Q: How does this nanobody sit on its target, a thioredoxin from Syntrophaceae?

Target: MDVNQNELRKLAVVTPGLETQSEADFRKALSGGKPMVVDFGSNSCIPCRQLRPVLQTIRKDYAGKLEVLIIDIRNNQKLAAEYQIQMIPTVVFFDPAGKEVFRHQGFMSEEKVKDQLTKMRVV

Starting nanobody: QVQLQESGGGLVQPGGSLRLSCAASGSISGIEWVGWYRQAPGKQREPVAISFSSGSTKYAEPVKGRFTISRDNAQNKVYLQMNSLKPEDTAVYYCWLFDEASLLFSWGQGTQVTVSS

Modelled complex:
């Protein structure tokens, strides 16, 4: 029955980034003059949950240089329609002018996210 | 992946009614949500009406009280009853759904609705 404290700490570390952002947050970041990475997903989606630690690492490693947003399609049907999301998770990359320059469907590894950011010259 | 085909669009006078129909190639029973969105010339796509698996519905503010979404799970069809139509309702109307089991969206081909003033 009881989960030991070490397992609870491991679980907390693995899932600390379950926070999602609003459409208002998205619009503010899109016009904010920084590149942006947006994950369209859901809490009930296993590959979406696996992606969240990756995105938290990216957010930490690129703090001040990049906006990283997690958008729940259940609460943001308007954004899902606007960007014509075909599956979840979908990771969309925006340049500093707010233009979509790349998207990836499915789980995206930290290495692949960093490779794309390098192509976009995010330093 | 479920394929969707819309029908029932056309030309109608302001104040008129139309009923849009969306036929799905597979079961819509248990699908997280199904609905309609529209795109007017030069505008962004916007959701119009959504029917959730819970039985709840959601409508865009401009259509509340005028449009009604319904499902027929036995026939795998979704309907949009559009009453008191206005010129600003002129758009291509698309059926769409999200299948949580496959993590895929399906989008229809669209049907034109034109409300002439």

A: Its CDR3 lies along a target loop, with binder L103 and F105 making backbone hydrogen bonds to target I88 and Q86. Binder W33, I50 and K58 gather around target Q77. Numbering is sequential along each chain. Every structure and outcome here is computed, with no assay behind it. Each variant is compared with the parent, the best design so far.

Q: Binder F52 grazes target Q77, L103 packs against C45, P47 and I88, and F105 against I73, I85 and Q86. Is predicted binding weaker or stronger with F52->L/L103->F/F105->L?

A: Far weaker, with no reliable pose. Swapping ring and branched side chains may spoil CDR3's fit, though no single change can be blamed.

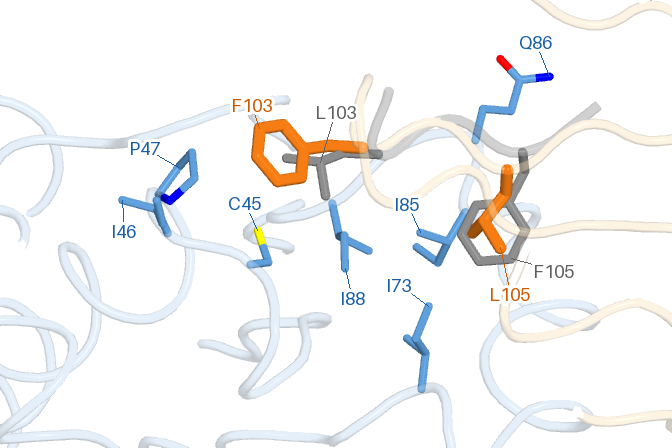
F105->L and L103->F near target P47, I73 and I88, with old side chains gray, new ones orange and target residues blue. These views use one predicted model apiece and draw its polar contacts as dashes; a bond that most other predictions lack is treated as absent in the text.

Q: Binder E100 hydrogen-bonds to target S44, and L104 rests on M87. Does predicted binding go down after E100->L/L104->F?

A: Yes, sharply, and the placement becomes uncertain. Leucine cannot make glutamate's hydrogen bond, which may contribute.

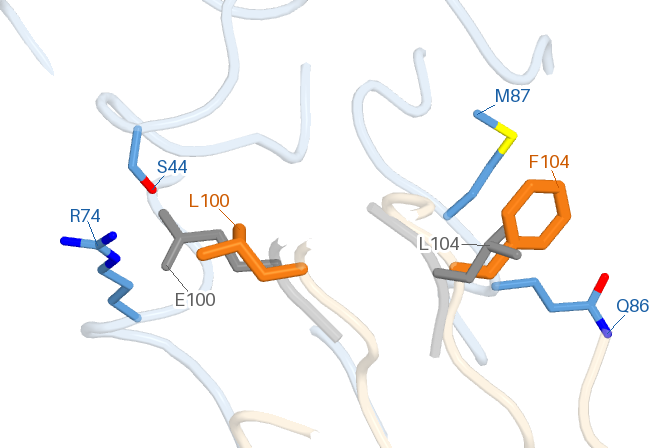
L104->F and E100->L near target S44, R74 and M87.

Q: Binder I50 lies against target Q77, and L104 against M87. Does I50->S/L104->R weaken or strengthen the modelled grip?

A: It strengthens it, and this variant becomes the parent. S50 hydrogen-bonds to Q77, while R104 keeps the M87 contact. Binder K58 switches from Q77 to R74's backbone, W96 leaves Q77, and F98 leaves I73. A hydroxyl plausibly suits glutamine's amide, but either change could carry the gain.

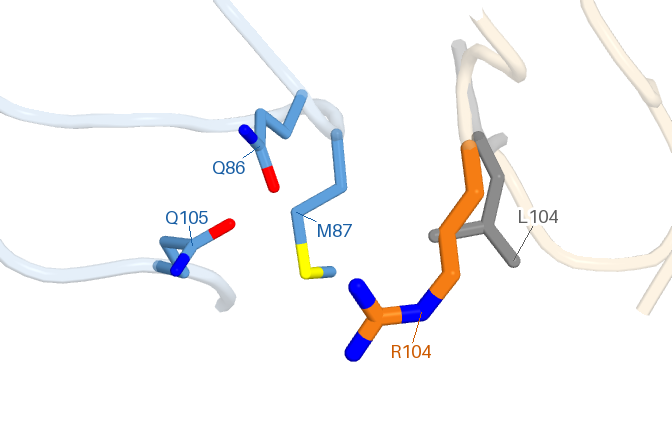
L104->R near target Q86, M87 and Q105.

Q: Binder S54 has no lasting contact, K58 bonds to target R74's backbone, and E100 now forms a salt bridge with R74. Does S54->D/K58->Y/E100->D hurt predicted binding?

A: No, it helps, so the new parent adds these changes to S50 and R104. Y58 packs against Q77, D100 keeps the salt bridge, and D54 makes no lasting contact. The new packing may help, as may less positive charge near R74.

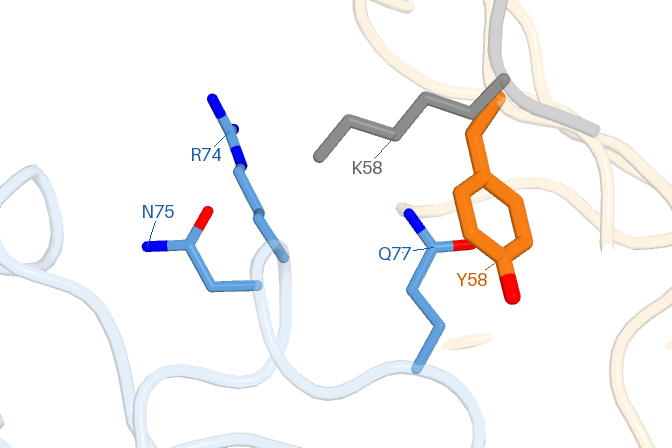
K58->Y near target R74, N75 and Q77.

Q: Binder F52 now rests on target R74, Y58 on Q77, and L103 on C45, P47 and I88. Does F52->W/Y58->R/L103->F leave predicted affinity intact?

A: No, it drops, and the parent stays. F103 keeps leucine's contacts, but W52 only brushes R74 and Q77, and R58 trades packing for a hydrogen bond to R74's backbone. Looser packing at 52 and 58 is a possible cause.

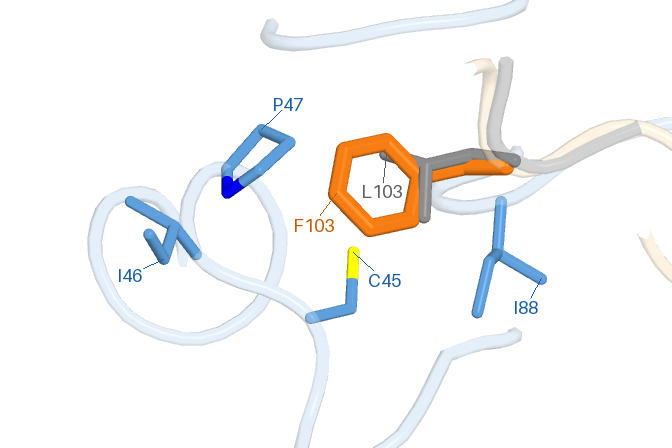
L103->F near target C45, P47 and I88.

Q: Binder E32 forms a salt bridge with target R74, S102 has no lasting contact, and F105 lies on I73 and Q86. Is predicted binding worse or better with E32->P/S102->L/F105->Y?

A: Much worse, without a dependable pose. Proline removes a charge partner for R74 and constrains the backbone, while tyrosine's hydroxyl may fit poorly near I73.

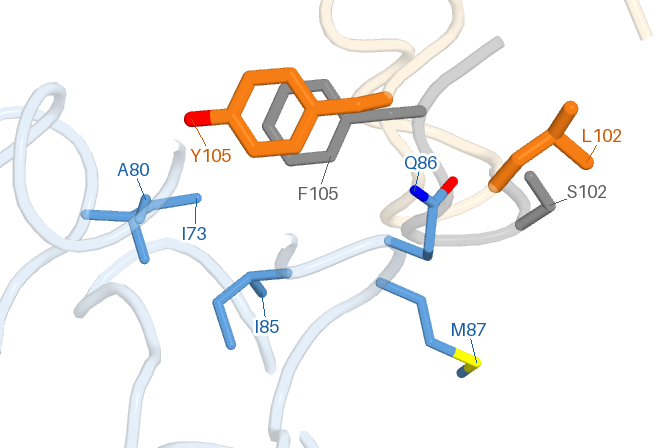
F105->Y and S102->L near target I73, I85 and Q86.

Q: Binder F98 contacts target I88, and F105 contacts I73 and Q86. Weaker or stronger in the prediction: F98->Y/F105->I?

A: Far weaker, and no clear pose emerges. Both replacements can still pack, so this patch may require particular shapes.

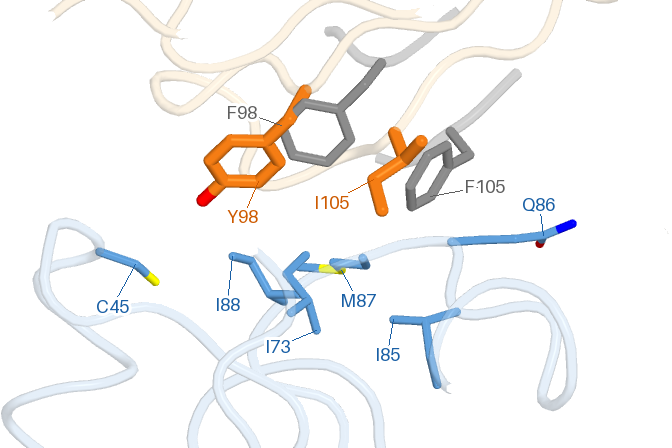
F105->I and F98->Y near target I73, Q86 and I88.

Q: Binder F52, Y58 and F105 rest on target R74, Q77 and the I73/Q86 pair, respectively. Does computed binding fall after F52->W/Y58->N/F105->R?

A: Yes, steeply, leaving the pose unresolved. Two aromatic contacts give way to polar side chains, and a charge beside I73 may be costly.

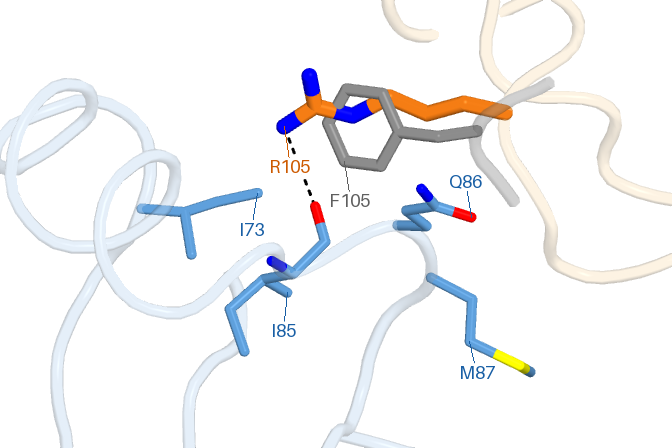
F105->R near target I73, I85 and Q86.

Q: Binder F98 touches target I88, D100 pairs with R74, and L103 covers C45, P47 and I88. Does F98->V/D100->S/L103->F loosen or tighten the predicted grip?

A: It loosens it greatly. F103 again keeps its contacts, but V98 and S100 lose theirs, probably the main cost. Binder W33 leaves Q77 and gains S42 and I88, binder Q44 leaves E82, and D54 picks up a salt bridge to R74.

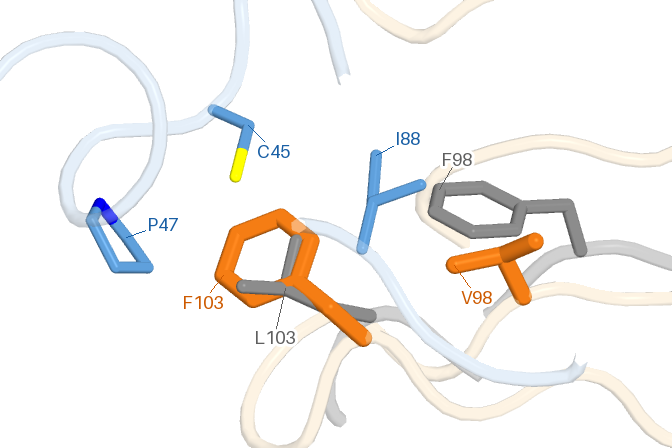
L103->F and F98->V near target C45, P47 and I88.

Q: Binder S50 hydrogen-bonds to target Q77, F98 contacts I88, and R104 lies on M87. Does S50->R/F98->D/R104->N hurt modelled binding?

A: Yes, badly, and no pose is trustworthy. Aspartate is a poor partner for nonpolar I88, and arginine may crowd serine's place.

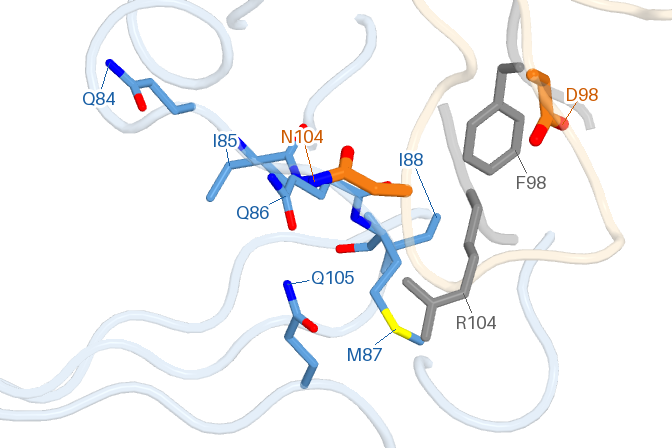
R104->N and F98->D, overlaid on the parent's pose, near target M87 and I88.

Q: Binder E32 pairs with target R74, W33 spans I73, R74 and Q77, and R104 contacts M87. Does predicted affinity survive E32->S/W33->Y/R104->F?

A: No, it falls heavily, with no settled placement. Losing both a charge and some ring surface around R74 could explain it.

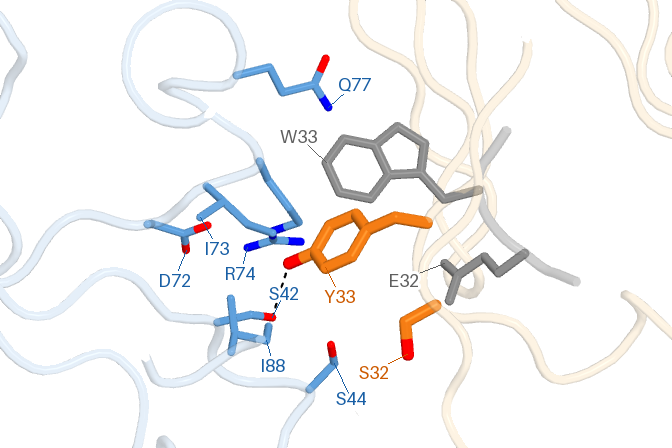
W33->Y and E32->S near target I73, R74 and Q77.

Q: Binder F52 lies against target R74, and L103 against C45, P47 and I88. Is computed binding worse or better with F52->L/L103->S?

A: Far worse, and the pose is unreliable. Serine is probably too small and polar to cover that hydrophobic patch, though the ring at 52 goes too.

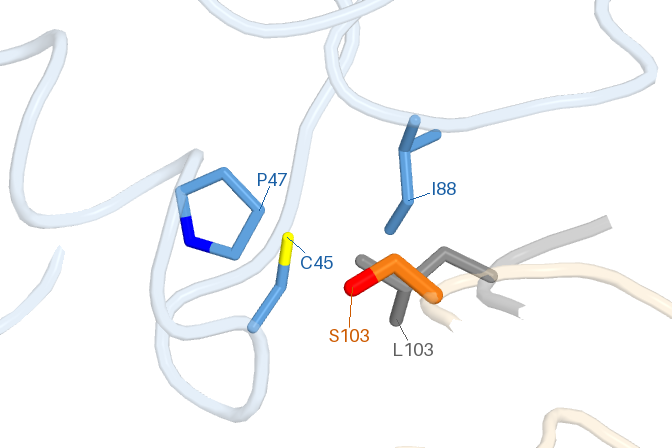
L103->S near target C45, P47 and I88.

Q: Binder W33 and F52 both touch target R74, and L103 sits by P47 and I88. Is predicted binding weaker or stronger with W33->L/F52->Q/L103->T?

A: Much weaker, with no credible pose. All three side chains shrink, presumably reducing packing in both areas.

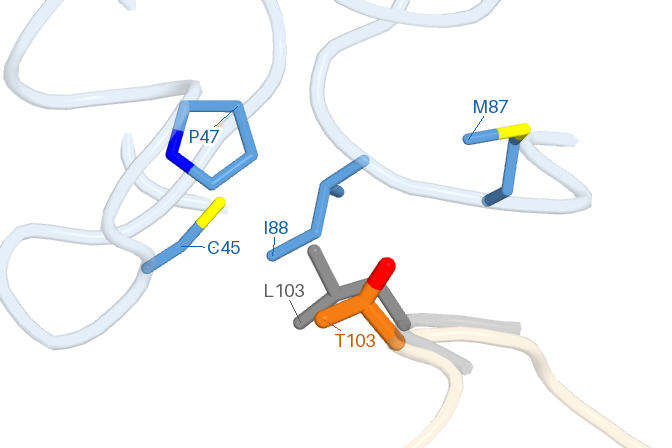
L103->T, overlaid on the parent's pose, near target C45, P47 and I88.

Q: Binder Y58 rests on target Q77, and F98 on I88. Does modelled binding go down after Y58->N/F98->G?

A: Yes, a long way, and the placement is unclear. Two rings disappear, and glycine may also make CDR3 floppier.

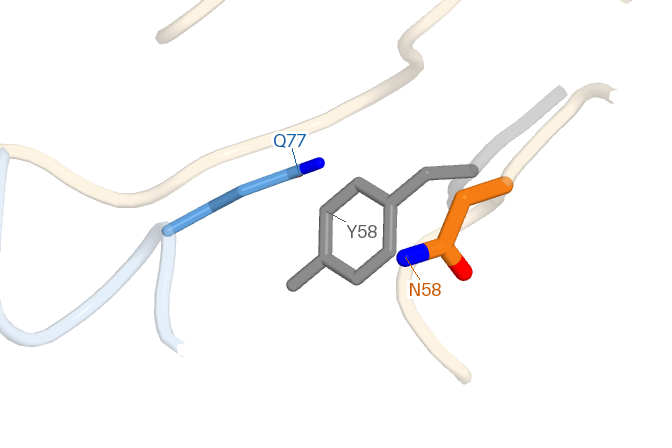
Y58->N near target Q77.

Q: Binder L103 and F105 pack around their backbone bonds to target I88 and Q86. Does L103->M/F105->I weaken or strengthen the predicted grip?

A: It weakens it severely, with no firm pose. Both replacements are hydrophobic, again suggesting that shape matters, perhaps for holding the backbones in register.

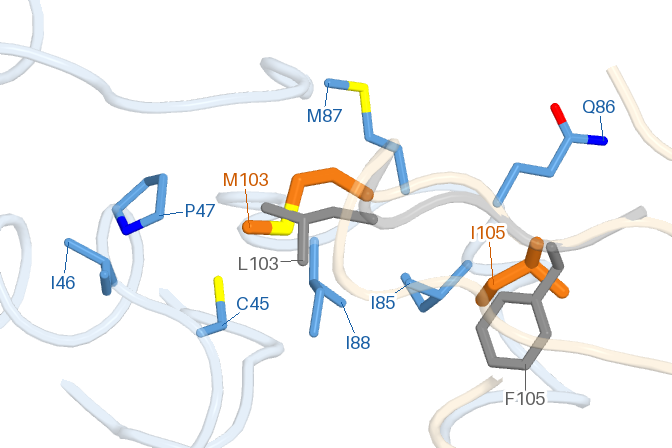
L103->M and F105->I near target P47, Q86 and I88.

Q: Binder E32 and F52 meet target R74, and L103 meets C45, P47 and I88. Does E32->H/F52->Y/L103->D hurt predicted binding?

A: Yes, greatly, and the nanobody shifts. H32 lands on target P53, Y52 on T15, and D103 forms a salt bridge and a backbone hydrogen bond with R9. The original hydrophobic patch probably disfavors aspartate.

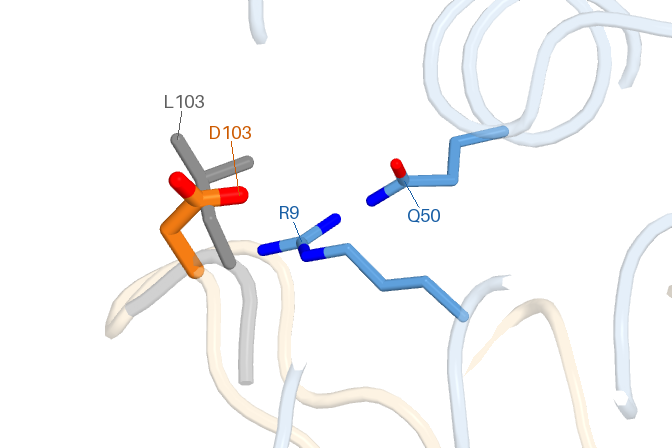
L103->D near target R9 and Q50, with the parent overlaid on the new pose.

Q: Which design comes out best?

A: The one carrying I50->S/S54->D/K58->Y/E100->D/L104->R. It is predicted to bind better than the start, with moderate confidence in the interface.

Final nanobody: QVQLQESGGGLVQPGGSLRLSCAASGSISGIEWVGWYRQAPGKQREPVASSFSDGSTYYAEPVKGRFTISRDNAQNKVYLQMNSLKPEDTAVYYCWLFDDASLRFSWGQGTQVTVSS

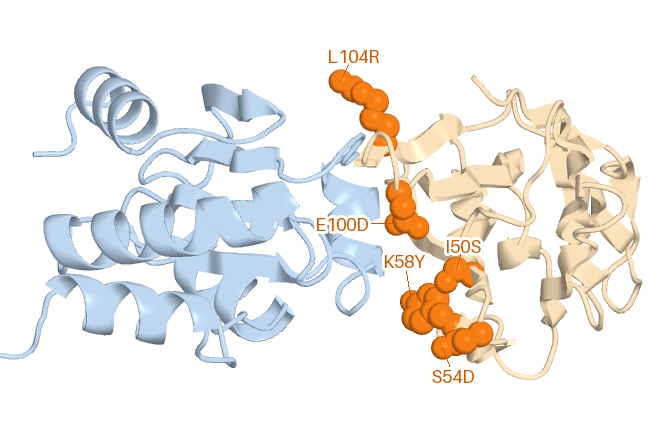
The whole final complex, with the target pale blue, the binder pale orange and side chains differing from the start as orange spheres.

Q: What does this target want from a binder?

A: The predictions favor a closely fitting hydrophobic CDR3: binder F98 on target I88, L103 over C45, P47 and I88, and F105 on I73 and Q86, with backbone bonds from 103 and 105. Around target R74, they favor acids at binder 32 and 100 and the rings of W33 and F52. Target Q77 is met by a small hydroxyl at binder 50 and tyrosine at 58, while the long arginine at 104 lies against M87.

They disfavor small or charged residues on the hydrophobic patch, and removing R74's acidic partners. Every variant replacing binder F105 loses a reliable pose, and every one replacing F98 fares far worse. Changes always come in groups, so each position's preference remains an inference.